# Nanobody variants against a DUF4440 domain-containing protein

The nanobody covered a surface of its target, a DUF4440 domain-containing protein from Actinomycetota, where helices, strands and loops meet. Aliphatic and aromatic side chains made up much of this surface, with charged residues among them. All structures and binding effects described here were computed rather than measured, and may be mistaken.

Target sequence: MTTAAQNQEIAAIEAVIADAQTLQLDVDGYTGLLDEDVSVINFFGRRVRGRDNLRTIMREAMASPLADVRTTHEVVDVRLVRPDVALVAVVKHVFDEREGADPLHADRGMMTFVLLKEQGRWLISSAQTTPIKAS

Starting nanobody, numbered sequentially along the chain: EVQLVESGGGLVQPGGSLRLSCAASGFTIGFYDMAWYRQAPGKGRELVAGIDYDGDTYYADSVKGRFTISRDNAKNTLYLQMNSLRPEDTAVYYCAATLLHPESSAPVEHWGQGTLVTVSS

Computed backbone of the complex, before any changes:
């Protein structure tokens, strides 16, 4: 893979991570970034398997006060480990805009995303978050 | 409106049995981690039993083998079967539901008002 081709793939991968942030309140848009058999592990070690299961849980969350919790993604590193496999390190920042909210368990997490390129499209296949202790 | 309503508490002799129910409304329990907690007078609230959304169950050591958590998603109801009851099981029992956001550290928790279980001669 040429350097120019590699940079194009990295830009496409970064766009998927940016879209995951932009679409976080758009359940169908967000889950459209995921492959069908995705694995997501949250700040609490809870694993959700499958795009359909994640869609359902996210709809429940959006019908609750969790709709007022927002996150951002700060990309730290993108590694093309194969032409069709990428590892992305992300710091996730959590902002709890709920009225009267108690302090969060953690307001930052270190994430690893695994993306697979399928039929010309990068899809999130795994996302895992480890809480970052406050300074 | 989200509600959890516990029932089935009461007075029972040591060695007896009770079945607690928790009827949920305003949300679908099948997508939540469900649990029973209890609080004895002058003590903190402690986990008794839980069933996660995948159906995996877990129990406090003090009740393992005696209590069984279950749910009926069609009736939107959580249960706790309590057998071989002991005086130390005396407490107010609370139903709790937790929705964990898959992408954040923020939970939503719903709690019932509690049902009193008294185990006494």
């Amino acid at each position: 893979m040429t350097t120019a081709a590699q940079n194009q793939e990295i830009a496409a991968i970064e766009a998927v991570i940016a879209d995951a942030q932009t679409l976080q309140l758009d359940v169908d848009g967000y889950t459209g970034l995921l492959d069908e058999d995705v694995s997501v592990i949250n700040f609490f070690g809870r694993r959700v398997r499958g795009r359909d299961n994640l869609r359902t849980i996210m709809r429940e969350a959006m019908a609750s006060p969790l709709a007022d919790v927002r996150t951002t993604h700060e990309v730290v590193d993108v590694r093309l480990v194969r032409p069709d496999v990428a590892l992305v390190a992300v710091v996730k920042h959590v902002f709890d805009e709920r009225e009267g909210a108690d302090p969060l368990h953690a307001d930052r997490g270190m994430m690893t995303f695994v993306l697979l390129k399928e039929q010309g499209r990068w899809l999130i296949s795994s996302a895992q978050t480890t809480p970052i202790k406050a300074s | 409106e989200v509600q959890l309503v516990e029932s089935g508490g009461g007075l029972v002799q040591p060695g007896g049995s009770l079945r607690l129910s928790c009827a949920a409304s305003g949300f679908t329990i099948g997508f939540y981690d469900m649990a029973w907690y209890r609080q004895a007078p002058g003590k903190g609230r402690e986990l008794v039993a839980g069933i996660d959304y995948d159906g995996d169950t877990y129990y406090a050591d003090s009740v393992k083998g005696r209590f069984t958590i279950s749910r009926d998603n069609a009736k939107n109801t959580l249960y706790l079967q309590m057998n071989s009851l002991r005086p130390e099981d005396t407490a107010v029992y609370y139903c709790a539901a937790t929705l964990l956001h898959p992408e954040s550290s923020a939970p939503v928790e719903h709690w019932g008002q509690g049902t009193l279980v008294t185990v006494s001669s």

CDR3 supplied most of the starting interface through binder residues L99 to V108, while CDR1 and CDR2 met target R46, R47 and T56. Each mutant was made from the best design so far, the incumbent, and compared with it. All substitutions were in the binder.

1. After E103D, predicted affinity for the target was lower. In CDR3, E103 had rested against target Y30 and hydrogen-bonded to it, while holding target K92 through a salt bridge and a backbone hydrogen bond. Aspartate carries the same charge on a shorter side chain, but the mutant could not be placed reliably, so the cause remained uncertain. The starting design stayed the incumbent.

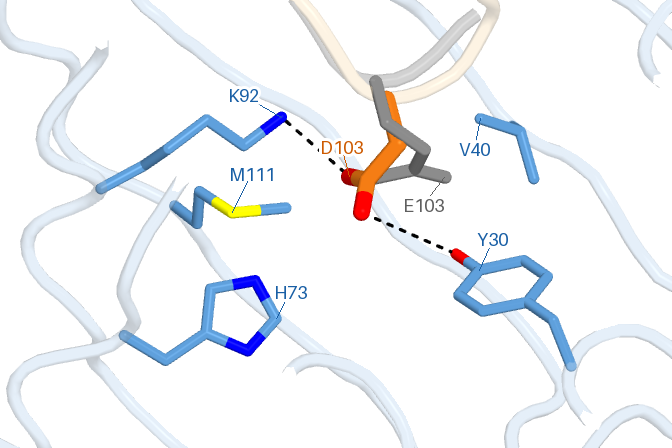
E103D, with the old side chain in gray, the new one in orange, and target Y30, V40 and K92 in blue. The close-ups each come from a single predicted structure, whose polar contacts are dashed; the text counts only contacts that most of the models share.

2. For L99F, modelled binding deteriorated relative to the incumbent. The CDR3 leucine had lain against the helical target residues E60, A61 and L66. A rigid ring may fit poorly there, although no dependable model of the complex was obtained to support this. Leucine was kept.

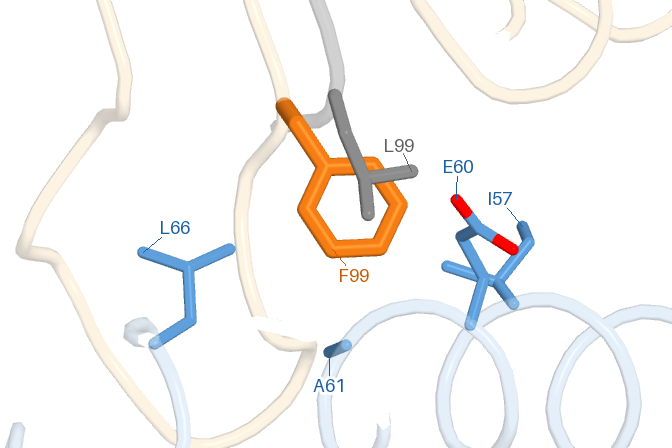
L99F beside target I57, E60, A61 and L66.

3. S104T appeared, in the predictions, to improve binding greatly. Serine had only grazed target N42, F43, F44, V69, T71 and V94, whereas threonine settled against V94. Elsewhere in CDR3, S105 gained contact with target F44, and V108 with target P65. The added methyl group may have helped seat this version of the loop on nonpolar surface. The mutant became the incumbent.

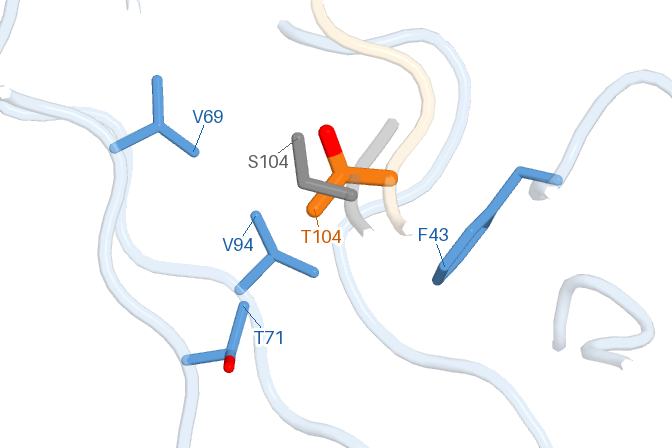
S104T among target F43, V69, T71 and V94.

4. With P107Y, computed affinity improved over the incumbent. Tyrosine preserved the backbone hydrogen bond to target R98 and added contact with target F44, an aromatic pairing that plausibly explained the gain. Binder T104 also reached target V69, although binder F31 lost contact with target N53, and binder S105 with F44. The substitution was carried forward.

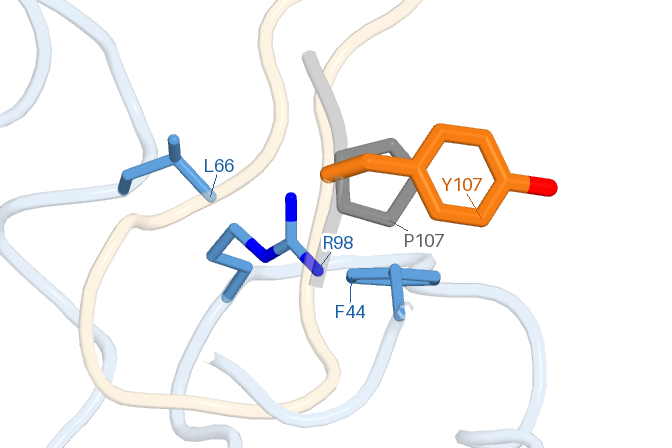
P107Y with target F44, L66 and R98.

5. Modelling of L100Y indicated unaltered binding. Either side chain lay against target F44 and R46. Binder E103 and S105 gained contact with target V40 and F44, respectively, but E103 lost its backbone hydrogen bond to target K92, and binder T104 drew away from target V69. These changes may have offset one another, and leucine stayed.

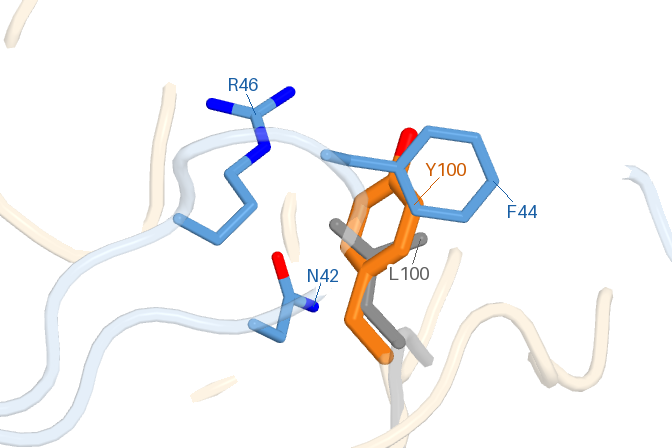
L100Y beside target N42, F44 and R46.

6. The binder with S105T was predicted to underperform the incumbent. Serine had contacted target F43 and hydrogen-bonded to the backbone of target A106. Threonine kept these interactions, added packing against target F44, H105 and A106, and hydrogen-bonded to the H105 backbone. The richer contacts did not explain the loss, and the mutant was set aside.

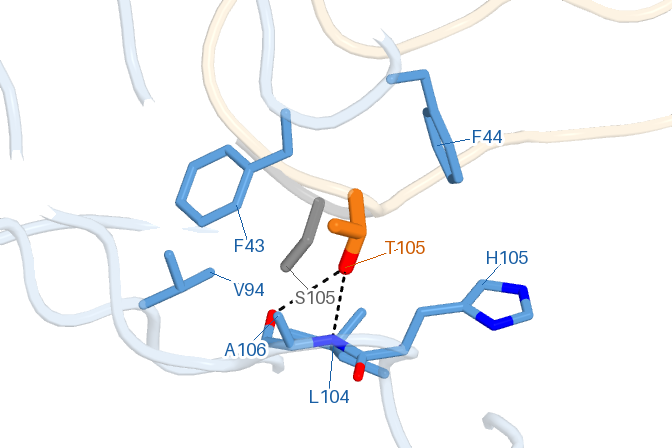
S105T with target F43, F44, H105 and A106.

7. After Y32R, expected affinity was about the same. The CDR1 tyrosine had scarcely reached target E60, whereas arginine formed a salt bridge with it. Binder T28 also gained hydrogen bonds to E60, and binder F31 regained target N53. The cost of stripping water from the charges may have cancelled the benefit of pairing them. Tyrosine was retained.

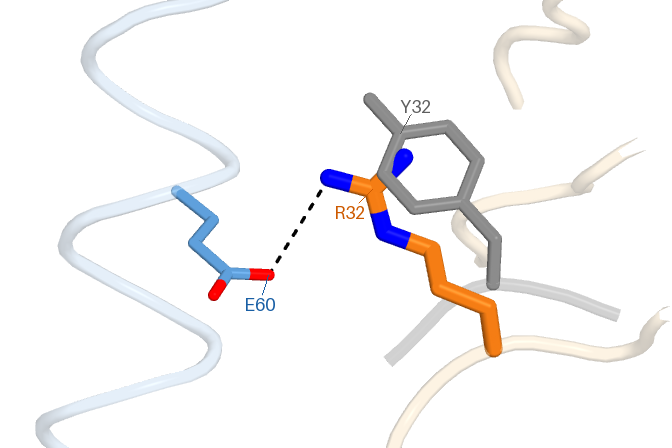
Y32R near target E60.

8. For the reversion T104S, predicted binding persisted essentially unchanged. Threonine had by now engaged target V69, T71 and V94, and serine kept only V94. Given the large gain in mutant 3, the value of the methyl group seemed to depend on the rest of the loop, which now included Y107. The incumbent kept T104.

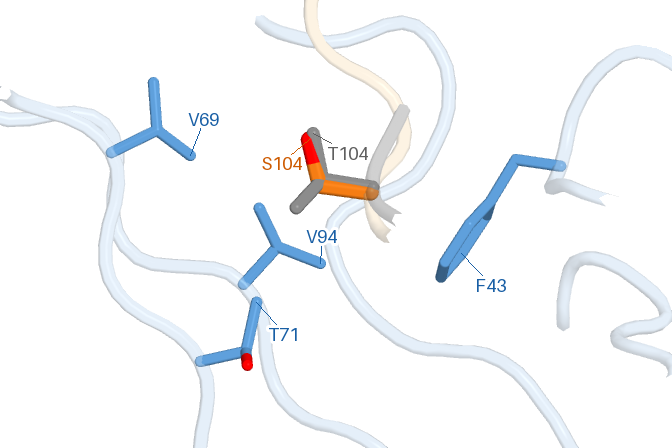
T104S among target F43, V69, T71 and V94.

9. L99N appeared to impair modelled binding severely. Leucine had contacted target E60 and L66; asparagine met A61 and L66, and the nanobody shifted. Binder L100 lost target F44, and binder H101 lost its backbone hydrogen bond to target N42. Binder Y53 moved from target R46 to N53, while binder D33 and Y58 made new contacts with R46. A polar amide probably could not replace leucine as an anchor on this largely nonpolar patch. The incumbent stood.

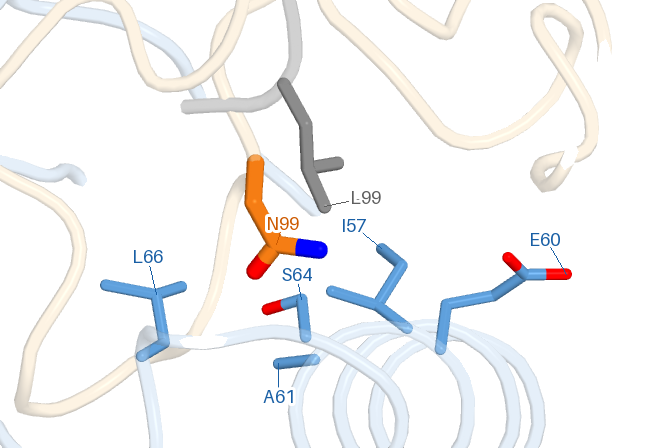
L99N beside target I57, E60, A61, S64 and L66.

10. With A106R, computed affinity stayed near that of the incumbent. Like alanine, arginine touched target V69, but it also reached target L104, formed a salt bridge with target D96 and hydrogen-bonded to the backbone of target D102. Gains elsewhere included a salt bridge from binder D52 to target R46. However, the new charge lay close to the positive target R98, which lost its backbone hydrogen bond with binder Y107, and binder L99 and T104 lost target L66 and V94, respectively. The trade seemed even, and alanine stayed.

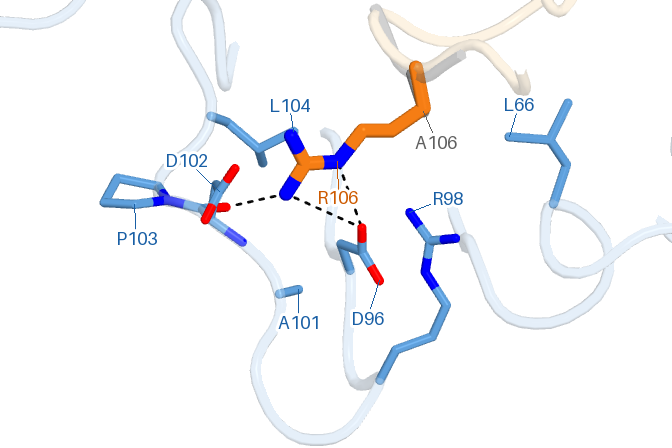
A106R with target D96, R98, D102 and L104.

11. Modelling of E103D, now in the S104T/P107Y background, indicated little change in binding. Aspartate kept the salt bridge to target K92 but gave up the backbone hydrogen bond and the interactions with target Y30. The improved loop may have tolerated a shortening that the starting design had not. Glutamate was retained.

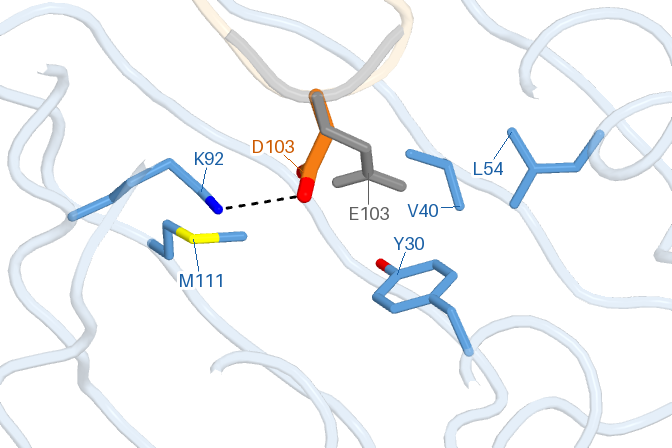
E103D with target Y30, V40, L54 and K92.

12. The binder with T104I fell short of the incumbent in predicted affinity. Isoleucine kept target T71 and V94 but exchanged V69 for F43 and K92. Although binder S105 gained target F44, binder E103 lost its packing against target Y30 and its backbone hydrogen bond to K92, and binder A106 lost V69. The larger side chain probably disturbed its neighbours, and it was not adopted.

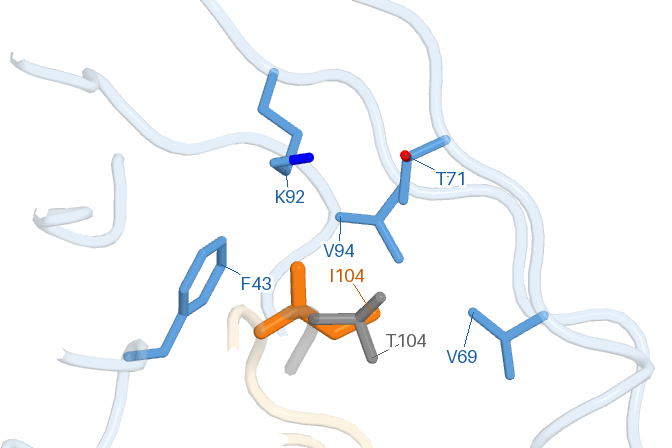
T104I among target F43, V69, T71, K92 and V94.

13. After F31A, predicted affinity was higher. The CDR1 phenylalanine had leaned on target T56, whereas alanine sat against target I57 and E60. Removing the ring may have let the loop fit more closely along this helix. The mutant became the incumbent.

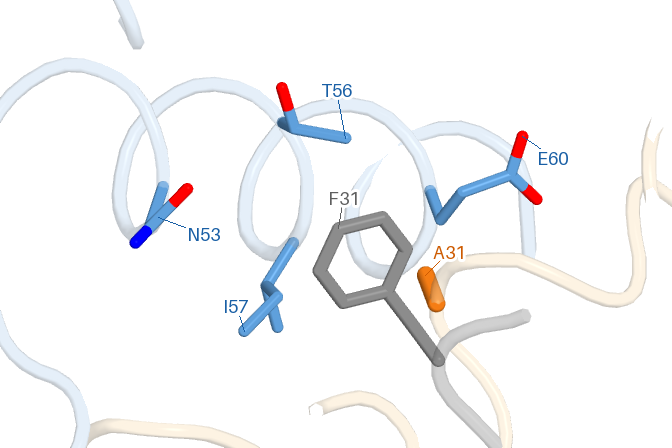
F31A beside target N53, T56, I57 and E60.

14. For L100Y, now combined with A31, modelled binding again held level. Tyrosine contacted target F44 and R46 just as leucine did, so its ring and hydroxyl seemed to offer no advantage. Leucine remained.

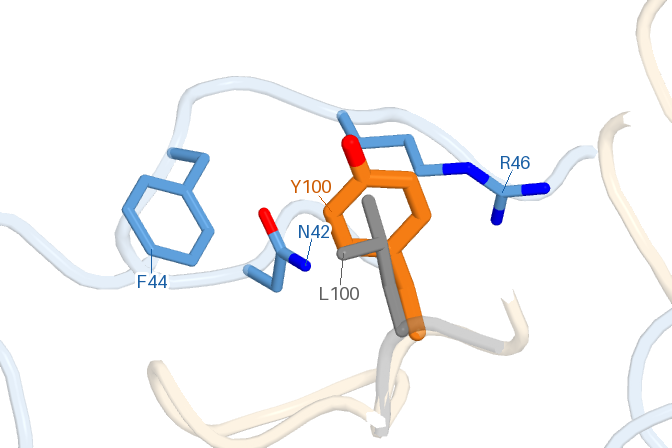
L100Y with target N42, F44 and R46.

15. S105N appeared to have no appreciable effect on computed binding. Asparagine kept target F43, added F44 and D107, and hydrogen-bonded to D107 instead of the backbone of target A106. One polar partner may simply have replaced another. Serine was kept.

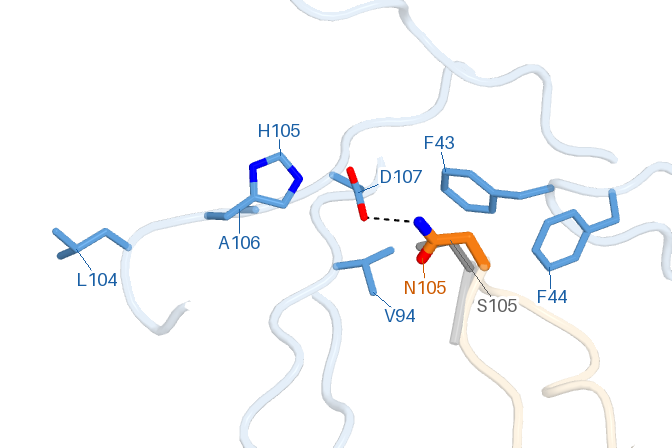
S105N with target F43, F44, A106 and D107.

16. With T28S, the incumbent's predicted affinity was roughly retained. The CDR1 threonine had hydrogen-bonded to target E60, which serine only brushed. That bond therefore seemed to contribute little, and the incumbent was unchanged.

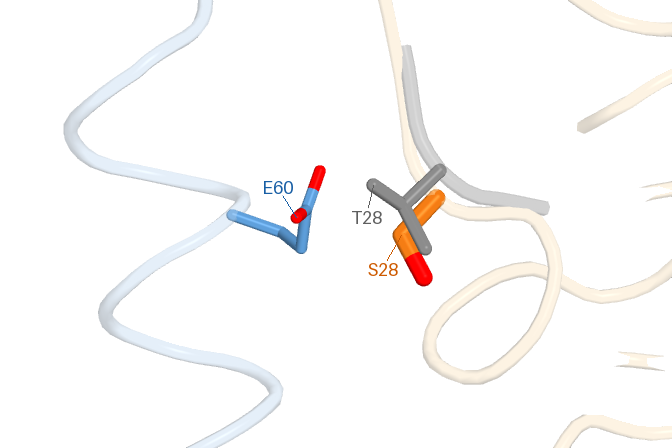
T28S near target E60.

17. Modelling of S105I indicated about the same binding. Isoleucine lay against target F43 and F44 but lacked serine's hydrogen bond to the backbone of target A106. Nonpolar contact may have compensated, although this left unexplained why threonine, which offered both features, had fared worse. Serine stayed.

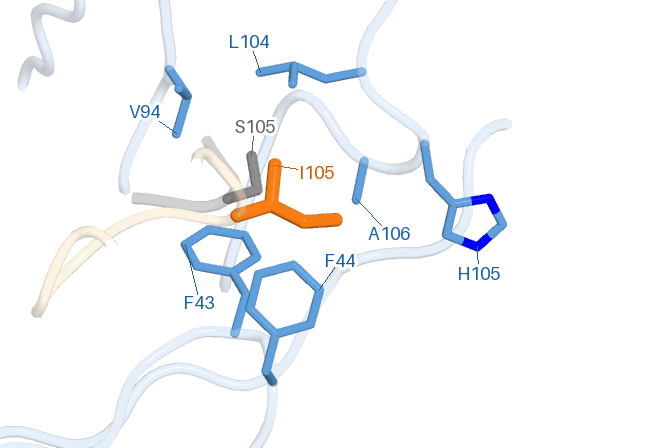
S105I with target F43, F44, H105 and A106.

The best design overall was F31A/S104T/P107Y. It was predicted to bind far better than the starting nanobody, and its interface was modelled with confidence.

Final sequence: EVQLVESGGGLVQPGGSLRLSCAASGFTIGAYDMAWYRQAPGKGRELVAGIDYDGDTYYADSVKGRFTISRDNAKNTLYLQMNSLRPEDTAVYYCAATLLHPETSAYVEHWGQGTLVTVSS

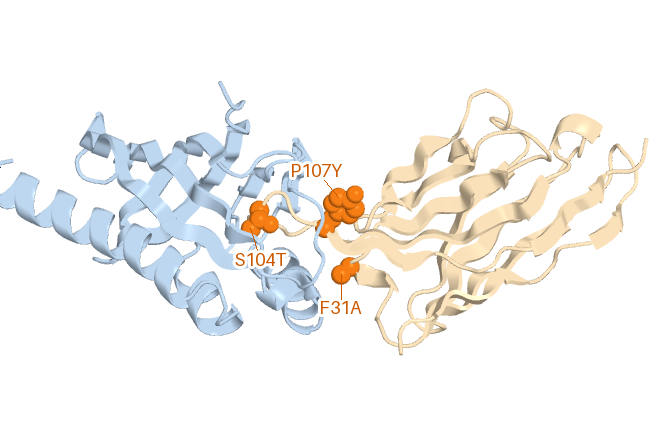
The final complex, with the target in pale blue, the binder in pale orange and the side chains that differ from the start as orange spheres.

Against this target, the predictions favored an interface carried by CDR3. They preferred leucine at binder position 99, against target E60, A61 and L66, and tyrosine over proline at 107, against target F44. Position 104 suited a small side chain beside target V94, with threonine favored initially and serine comparable once Y107 was present. At 103, glutamate was the safer acid for target Y30 and K92. In CDR1, alanine was preferred to phenylalanine at 31. Binder D33 and Y53 at target R46, H101 at target N42, and P102 at target L54 and I57 also formed part of the interface, but were never varied.

The substitutions tried at binder positions 28, 32, 100 and 106 brought no predicted benefit, even when they added salt bridges, and position 105 accepted serine, asparagine or isoleucine. The predictions argued against isoleucine at 104, threonine at 105, phenylalanine at 99 and, most strongly, asparagine at 99.